Mutations of a minibinder against a GAF domain-containing protein from Pseudorhodobacter

Target sequence: MNVYDDLCDAAKSAGIKLFTVTLHDPGHAQVRRAYSSDPVAYPVSGTKPLSDDAWSQQVIGRGEAFVANHDSGFKDLFPDHAQIVALGCRSCANLPILRKGEVVGTLNLLAEAGHFTPARLAGYQAMLAAHHDALLAEIAARPLG

Starting binder sequence: SNFSESERRRLYFLAQMILAMILAGASEEEIMEVFSNFSPEEVKEIIKRLFELVKERKEKEQQ

Structure prediction before any mutation:
């Protein structure tokens, strides 16, 4: 059992409807979905270009979490917003995973509207922080390229 | 109770989340909502892990 499975199981128990992990290589502007709780709707993928937009500048460039508690907050940012809503998801948190100050991946948490209260965000960030070394080890075992 | 290793890890991860929620000022209602998703046996295990985490935090604060 890897750390992605453990985090996914805990996140789903806490109310997360869709849990994915994307990996990022800052030097090559590339991303890959490495883990998905719904592999039919969101399969594990090969490497794709990272868009240079406000979301990527915030989350990937600055290592700052993105949070939207209603789909109006991500509709214009996410090309797949209609699929997200079709899955019953109306809120999103993208939590960057940092290695030596650089973003090497994100945990992507999607849930019903309003899910990401300040307390819940602190909870998910603490879960990430407590398992940060295991996340880095898993990322290193299956790098982008 | 008779949890598998993976179930115990899941409940441990949840205990870490819940402790952080409490420290961040979560309401009793928010905490009870999280617990409403679990069996009585799961709640007992989560509470056990919370107690262990609080003890570990106090020991680190005394170093």
């Amino acid at each position: 059992m890897n750390v992605y499975d453990d985090l996914c199981d805990a996140a789903k128990s806490a109310g997360i409807k869709l849990f994915t992990v994307t990996l990022h290589d800052p030097g090559h502007a590339q991303v890959r979905r490495a883990y998905s709780s719904d592999p039919v709707a969101y399969p594990v993928s090969g490497t794709k270009p990272l868009s240079d937009d406000a979301w990527s500048q915030q989350v990937i460039g600055r290592g700052e979490a993105f949070v939207a508690n209603h789909d109006s907050g991500f509709k214009d940012l996410f090309p797949d917003h209609a699929q997200i809503v079709a899955l019953g998801c109306r809120s999103c948190a993208n939590l960057p995973i940092l290695r030596k100050g650089e973003v090497v991946g994100t945990l992507n948490l999607l849930a019903e509207a309003g899910h990401f209260t300040p307390a819940r965000l602190a909870g998910y960030q603490a879960m990430l922080a407590a398992h940060h070394d295991a996340l880095l080890a898993e990322i290193a075992a299956r790098p982008l390229g | 109770s008779n949890f598998s290793e993976s179930e115990r890890r899941r409940l441990y991860f949840l205990a870490q989340m819940i402790l952080a929620m409490i420290l961040a000022g979560a309401s009793e209602e928010e905490i009870m909502e999280v617990f409403s998703n679990f069996s009585p046996e799961e709640v007992k295990e989560i509470i056990k892990r919370l107690f262990e985490l609080v003890k570990e935090r106090k020991e680190k604060e005394q170093q």

All structures and changes in binding were predicted computationally, and none was confirmed by measurement.

(1) The first mutant carried serine in place of both Met17 and Ala26 of the binder. Met17, in helix 1, had packed against target Ala14, Arg120, Gly123, Tyr124 and Met127, while Ala26, in a loop, had grazed Ala119. The mutations greatly weakened predicted binding, and no reliable complex emerged. A small polar serine probably left the largely nonpolar patch under Met17 unfilled, although neither mutation was tested alone.

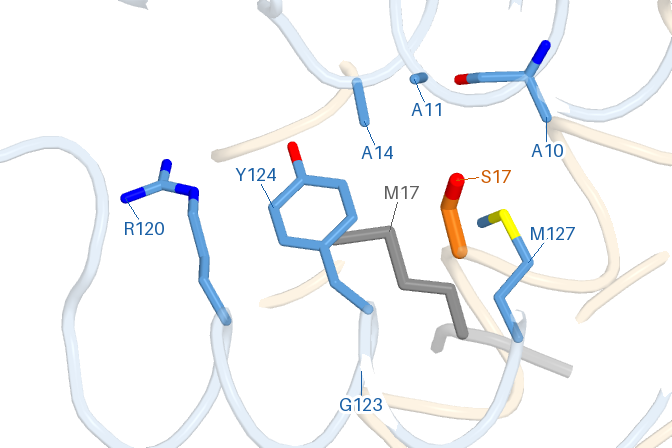
Serine in place of Met17, overlaid on the parent pose near target Ala14, Tyr124 and Met127, with the old side chain gray, the new one orange and target residues blue. Dashes in these pictures mark polar contacts in a single prediction; only those that persist from model to model count as bonds in the text.

(2) Alanine was put in place of Arg9 and methionine in place of Arg10, both in helix 1. Arg9 had formed a salt bridge with target Asp6; Arg10 had packed against Asp9 and Ala10 and hydrogen-bonded to Ser13. This mutant was expected to bind far less avidly than the parent sequence. Its placement was uncertain, plausibly because two positive charges had been removed opposite an acidic stretch.

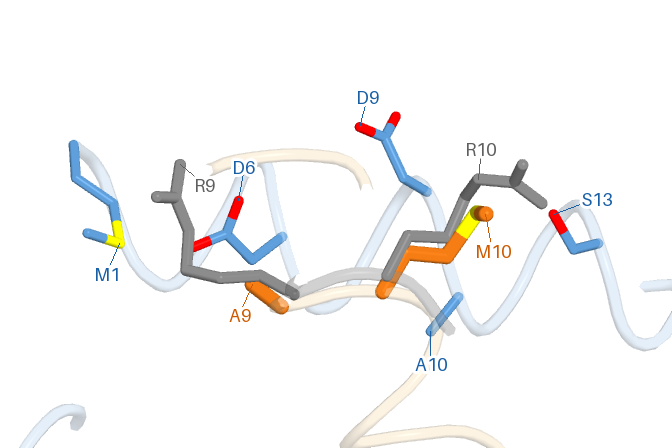
Alanine and methionine in place of Arg9 and Arg10, near target Asp6, Asp9 and Ser13.

(3) Isoleucine was introduced in place of Met17, which had lain across target Ala14, Arg120, Gly123, Tyr124 and Met127. Predicted affinity was roughly maintained, and the parent sequence was retained. Ile17 lost the contact with target Arg120 but gained Ala10 and kept the rest. The patch apparently accepted a branched hydrophobic side chain about as well as a flexible one.

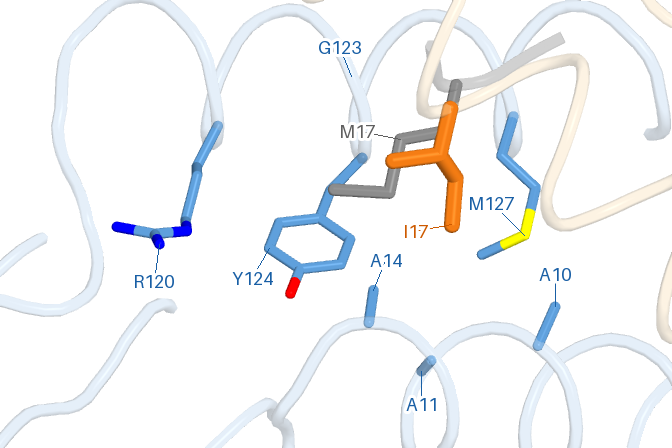
Isoleucine in place of Met17, among target Ala10, Ala14, Arg120, Tyr124 and Met127.

(4) Leucine was put in place of Arg10, which had contacted target Asp9, Ala10 and Ser13. The mutation sharply weakened modelled binding. Leu10 still packed against Asp9 and Ala10 but could not hydrogen-bond to Ser13, and binder residues 13, 16 and 17 also lost some packing. Nonpolar bulk seemed a poor substitute for arginine's charged, hydrogen-bonding tip.

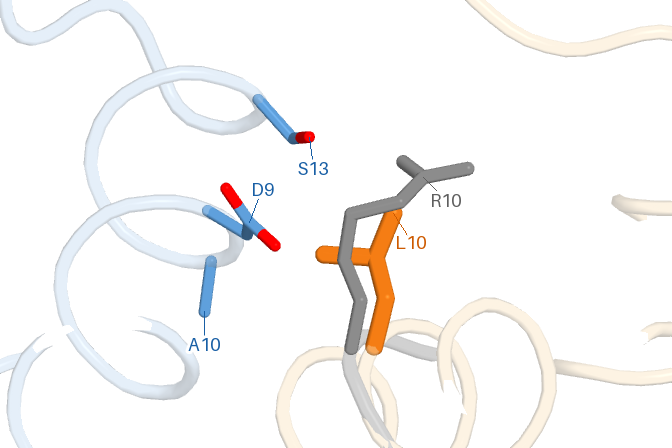
Leucine in place of Arg10, beside target Asp9, Ala10 and Ser13.

(5) Tyrosine was put in place of Asn37, a helix 2 residue that had only brushed target Ser13. The mutant was predicted to bind much less avidly than the parent sequence. Tyr37 made similarly marginal contact with Ser13, so the contacts did not explain the loss.

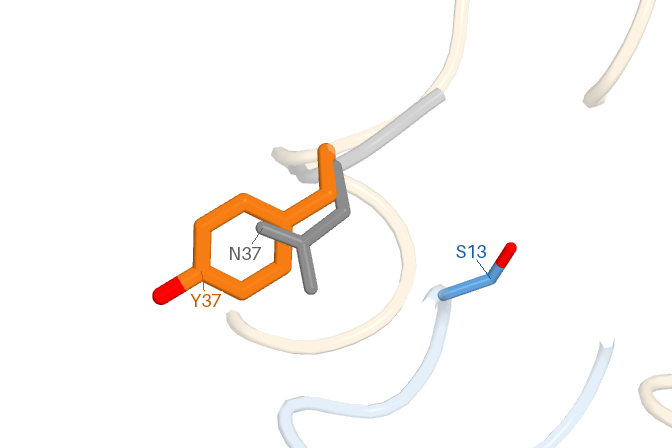
Tyrosine in place of Asn37, near target Ser13.

(6) This mutant had histidine in place of Arg9, the partner of target Asp6, and tyrosine in place of Met21, which had packed from helix 1 against target Ala119 and Arg120. Computed affinity decreased steeply, and no dependable binding mode was found. Histidine, shorter and mostly uncharged, may have failed to pair with Asp6, or the rigid tyrosine ring may have fitted poorly; the effects were not separated.

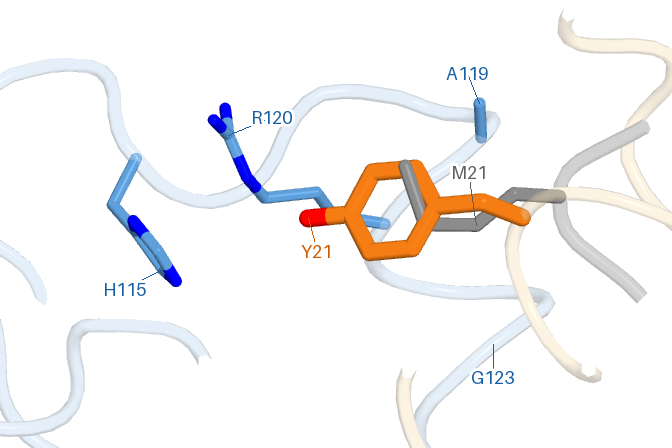
Tyrosine in place of Met21, overlaid on the parent pose near target His115, Ala119, Arg120 and Gly123.

(7) Leucine alone was put in place of Arg9, which had both packed and paired with target Asp6. The mutation greatly weakened predicted binding and left the binder without a well-defined position. As a single change, it pointed to Arg9 as important in its own right, most likely through the salt bridge.

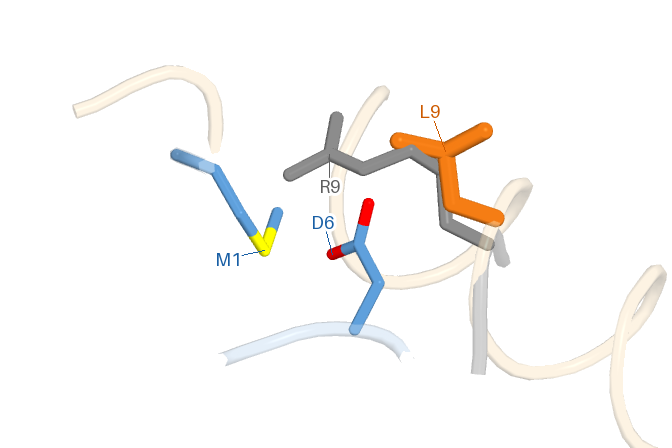
Leucine in place of Arg9, near target Met1 and Asp6.

(8) Leucine was introduced in place of Met21, which had rested on target Ala119 and Arg120. The mutant was expected to bind far less avidly than the parent sequence, and could not be placed reliably. Since leucine is also hydrophobic, the site may have required methionine's unbranched, flexible reach.

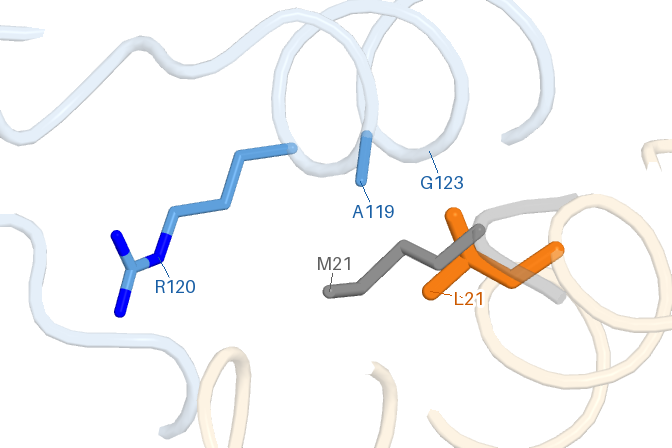
Leucine in place of Met21, near target Ala119, Arg120 and Gly123.

(9) Glutamate was put in place of Ser6, a helix 1 residue that had grazed target Met1, and tyrosine in place of Arg9, which had paired with Asp6. Predicted affinity fell sharply, with no trustworthy complex. Loss of the arginine could have sufficed, as in mutant 7, although an added negative charge near the target's aspartates may have contributed.

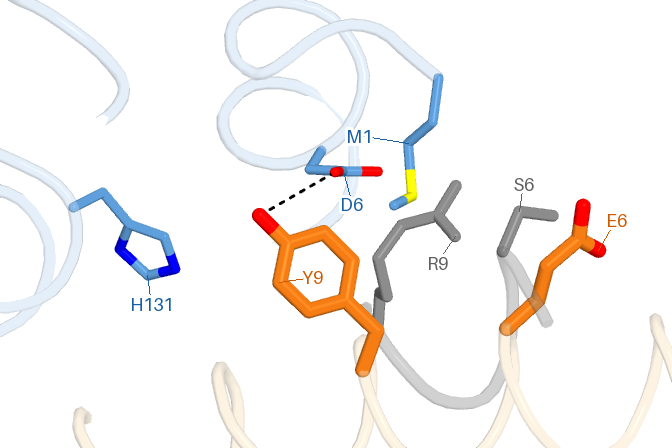
Glutamate and tyrosine in place of Ser6 and Arg9, near target Met1, Asp6 and His131.

(10) Lysine was put in place of Ser6, whose only contact had been a glancing one with target Met1. The mutation strengthened predicted binding, and this mutant became the parent sequence. Lys6 formed a salt bridge with target Asp9, while binder Arg10 lost its packing on target Ala10. The long, positive side chain probably helped by reaching a carboxylate that serine could not.

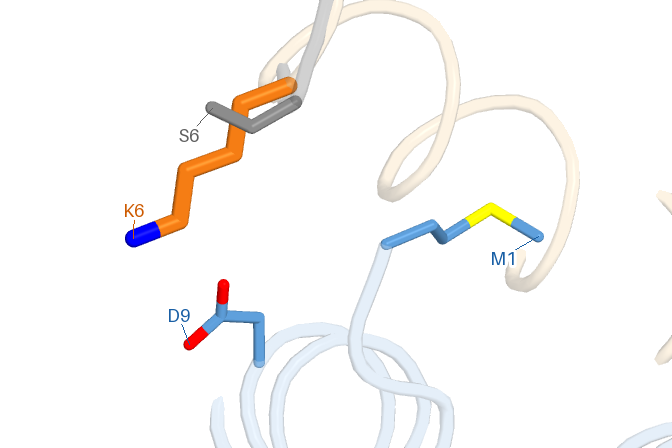
Lysine in place of Ser6, near target Met1 and Asp9.

(11) On the Lys6 parent, isoleucine was put in place of Met17, which had covered the patch around target Tyr124, and aspartate in place of Val34, a helix 2 residue without persistent target contact. The mutant was predicted to bind much less avidly than the parent sequence, and no reliable arrangement emerged. Given the tolerance of Ile17 in mutant 3, Asp34 was the likelier cause, perhaps because its charge disturbed packing between the binder's helices.

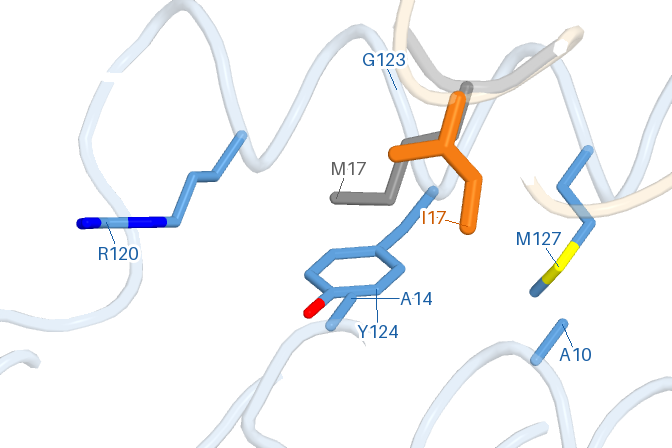
Isoleucine in place of Met17, near target Ala14, Arg120, Tyr124 and Met127.

(12) Isoleucine alone was put in place of Met17, which had contacted target Ala14, Arg120, Gly123, Tyr124 and Met127. Modelled affinity was approximately maintained, and the Lys6 parent was kept. Ile17 again exchanged target Arg120 for Ala10, which binder Leu14 ceased to touch. This apparently even trade further implicated Asp34 in the preceding result.

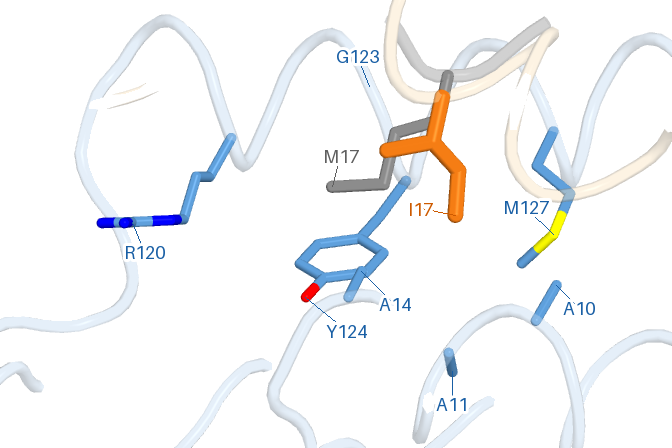
Isoleucine in place of Met17, among target Ala10, Ala14, Gly123, Tyr124 and Met127.

(13) Isoleucine was put in place of Phe13 and glutamate in place of Gln16, both in helix 1. Phe13 had packed against target Asp6, Leu7, Ala10, Met127 and His131, and Gln16 had packed on and hydrogen-bonded to His131. The pair strengthened predicted binding and was carried forward. Ile13 kept these contacts except Leu7, Glu16 kept only the hydrogen bond, and binder Met17 lost target Ala14 and Arg120. The sparser contacts did not explain the gain. Isoleucine may have fitted more comfortably, or a carboxylate may have suited the histidine better, but neither mutation was isolated.

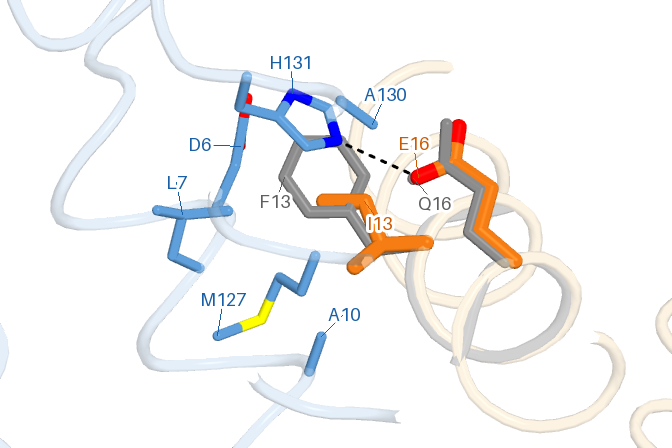
Isoleucine and glutamate in place of Phe13 and Gln16, near target Leu7, Ala10, Met127 and His131.

(14) Valine was put in place of Ile13, which had packed against target Asp6, Ala10, Met127 and His131, and phenylalanine in place of Ala20, which had skimmed Ala122, Gly123 and Ala126 from helix 1. The mutant was expected to bind far less avidly than the parent sequence. Val13 no longer reached target Asp6, Phe20 packed on Ala126, and binder Glu16 lost its hydrogen bond to target His131. Valine may have been too short, or the ring may have wedged the helices apart.

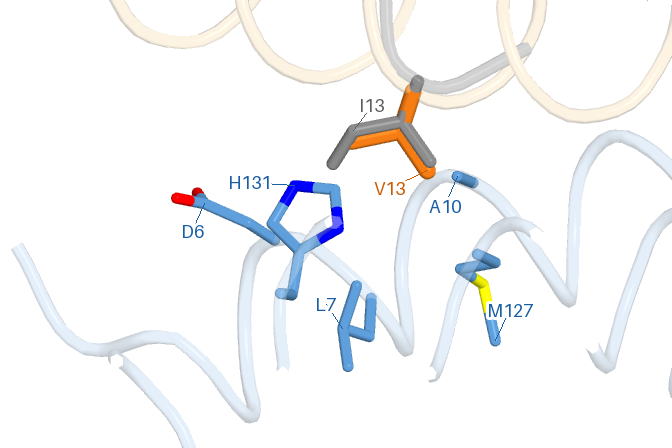
Valine in place of Ile13, near target Asp6, Ala10, Met127 and His131.

(15) Isoleucine was put in place of Leu14, which had packed from helix 1 against target Ala10, Ser13 and Ala14, and glycine in place of Ala20, which had lightly touched Ala122, Gly123 and Ala126. Predicted affinity decreased, and the parent sequence was retained. Ile14 kept only Ser13, and Gly20 remained marginal. Binder Ile13 and Glu16 gained packing, but Met21 and Glu33 lost target Arg120, and Glu30 lost its hydrogen bond to target Thr117. Altered branching or a more flexible backbone may have shifted the helix.

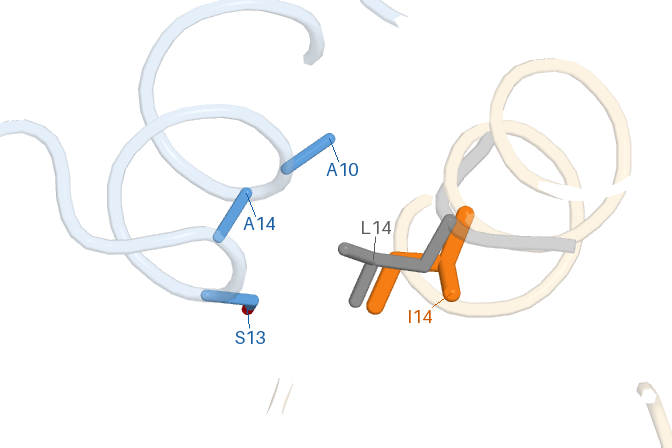
Isoleucine in place of Leu14, beside target Ala10, Ser13 and Ala14.

(16) Isoleucine was put in place of Met17, which in this parent had touched target Gly123, Tyr124 and Met127, and valine in place of Phe38, a loop residue packed on target Ser13. The mutations strengthened computed binding and gave a new parent sequence. Ile17 added target Ala10 and Ala14, whereas Val38 only grazed Ser13. Binder Ile13, Glu16 and Ala24 gained packing on target Leu7, His131 and Ala119, respectively, and Leu14 lost Ala10. Ile17 had been neutral in earlier parents, so the gain could have reflected Val38, the new neighbours at 13 and 16, or both.

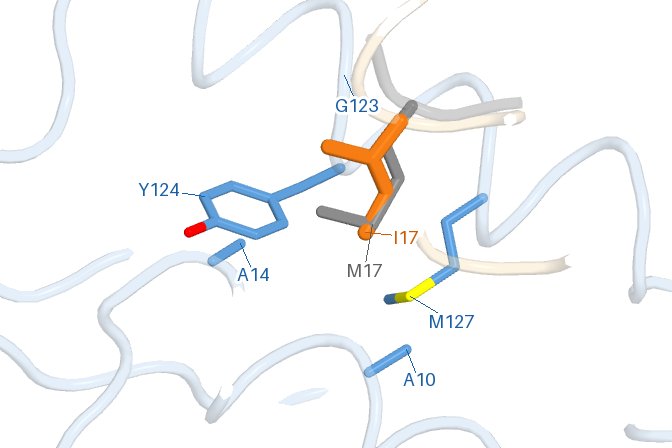
Isoleucine in place of Met17, against target Ala10, Ala14, Gly123, Tyr124 and Met127.

(17) Serine was put in place of Glu16, which had packed on and hydrogen-bonded to target His131, and glycine in place of Ala20, which had skimmed Ala122, Gly123 and Ala126. The mutant was predicted to bind much less avidly than the parent sequence. Both new residues made only faint contact. Despite some new packing elsewhere, binder Lys6 and Arg10 lost target Asp9, and Arg10 also lost its bond to target Ser13. Serine was probably too short to hold His131, and both substitutions may have loosened the helix.

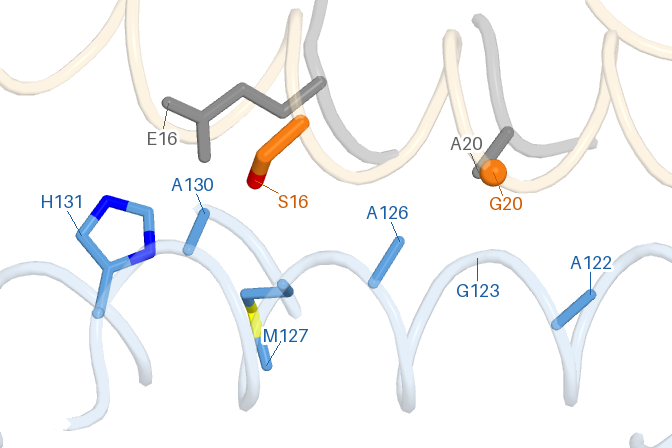
Serine and glycine in place of Glu16 and Ala20, near target Gly123, Ala126, Met127 and His131.

Mutant 16 was the best design overall, with a confidently modelled interface and far stronger predicted binding than the starting sequence. It carried Lys6, Ile13, Glu16, Ile17 and Val38.

Final binder sequence: SNFSEKERRRLYILAEIILAMILAGASEEEIMEVFSNVSPEEVKEIIKRLFELVKERKEKEQQ

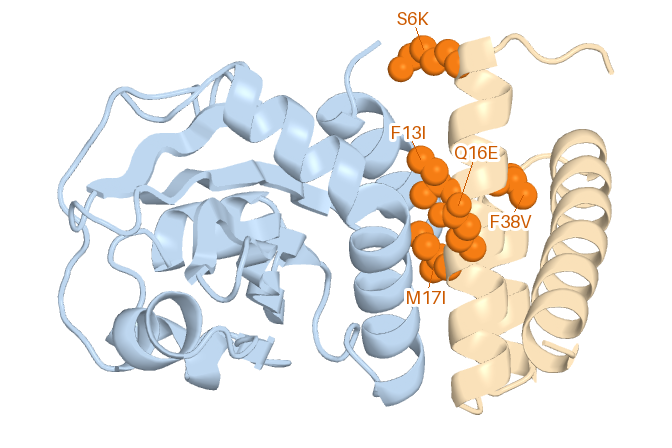
The final complex, with the target pale blue, the binder pale orange and the side chains that differ from the start as orange spheres.

The predictions favored a binder helix with a positively charged end and a hydrophobic middle. At the charged end, binder Lys6 and Arg9 formed salt bridges with target Asp9 and Asp6, respectively, and binder Arg10 hydrogen-bonded to target Ser13. In the middle, binder Ile13, Leu14 and Ile17 covered the surface formed by target Leu7, Ala10, Ala14, Gly123, Tyr124 and Met127, with methionine also tolerated at 17. Position 21 favored methionine against target Ala119 and Arg120, and position 16 a long polar side chain able to bond to target His131. From helix 2, binder Glu30 and Glu33 paired with target Arg120, and Glu30 also bonded to target Thr117, although neither glutamate was varied. Binder Asn37 hydrogen-bonded to the backbone of target Ser13.

The predictions most clearly disfavored replacing either arginine with an uncharged residue, or introducing leucine at 21 or tyrosine at 37. On the weaker evidence of double mutants, they also argued against serine at 16 or 17, aspartate at 34, valine at 13, isoleucine at 14, and glycine or phenylalanine in place of Ala20.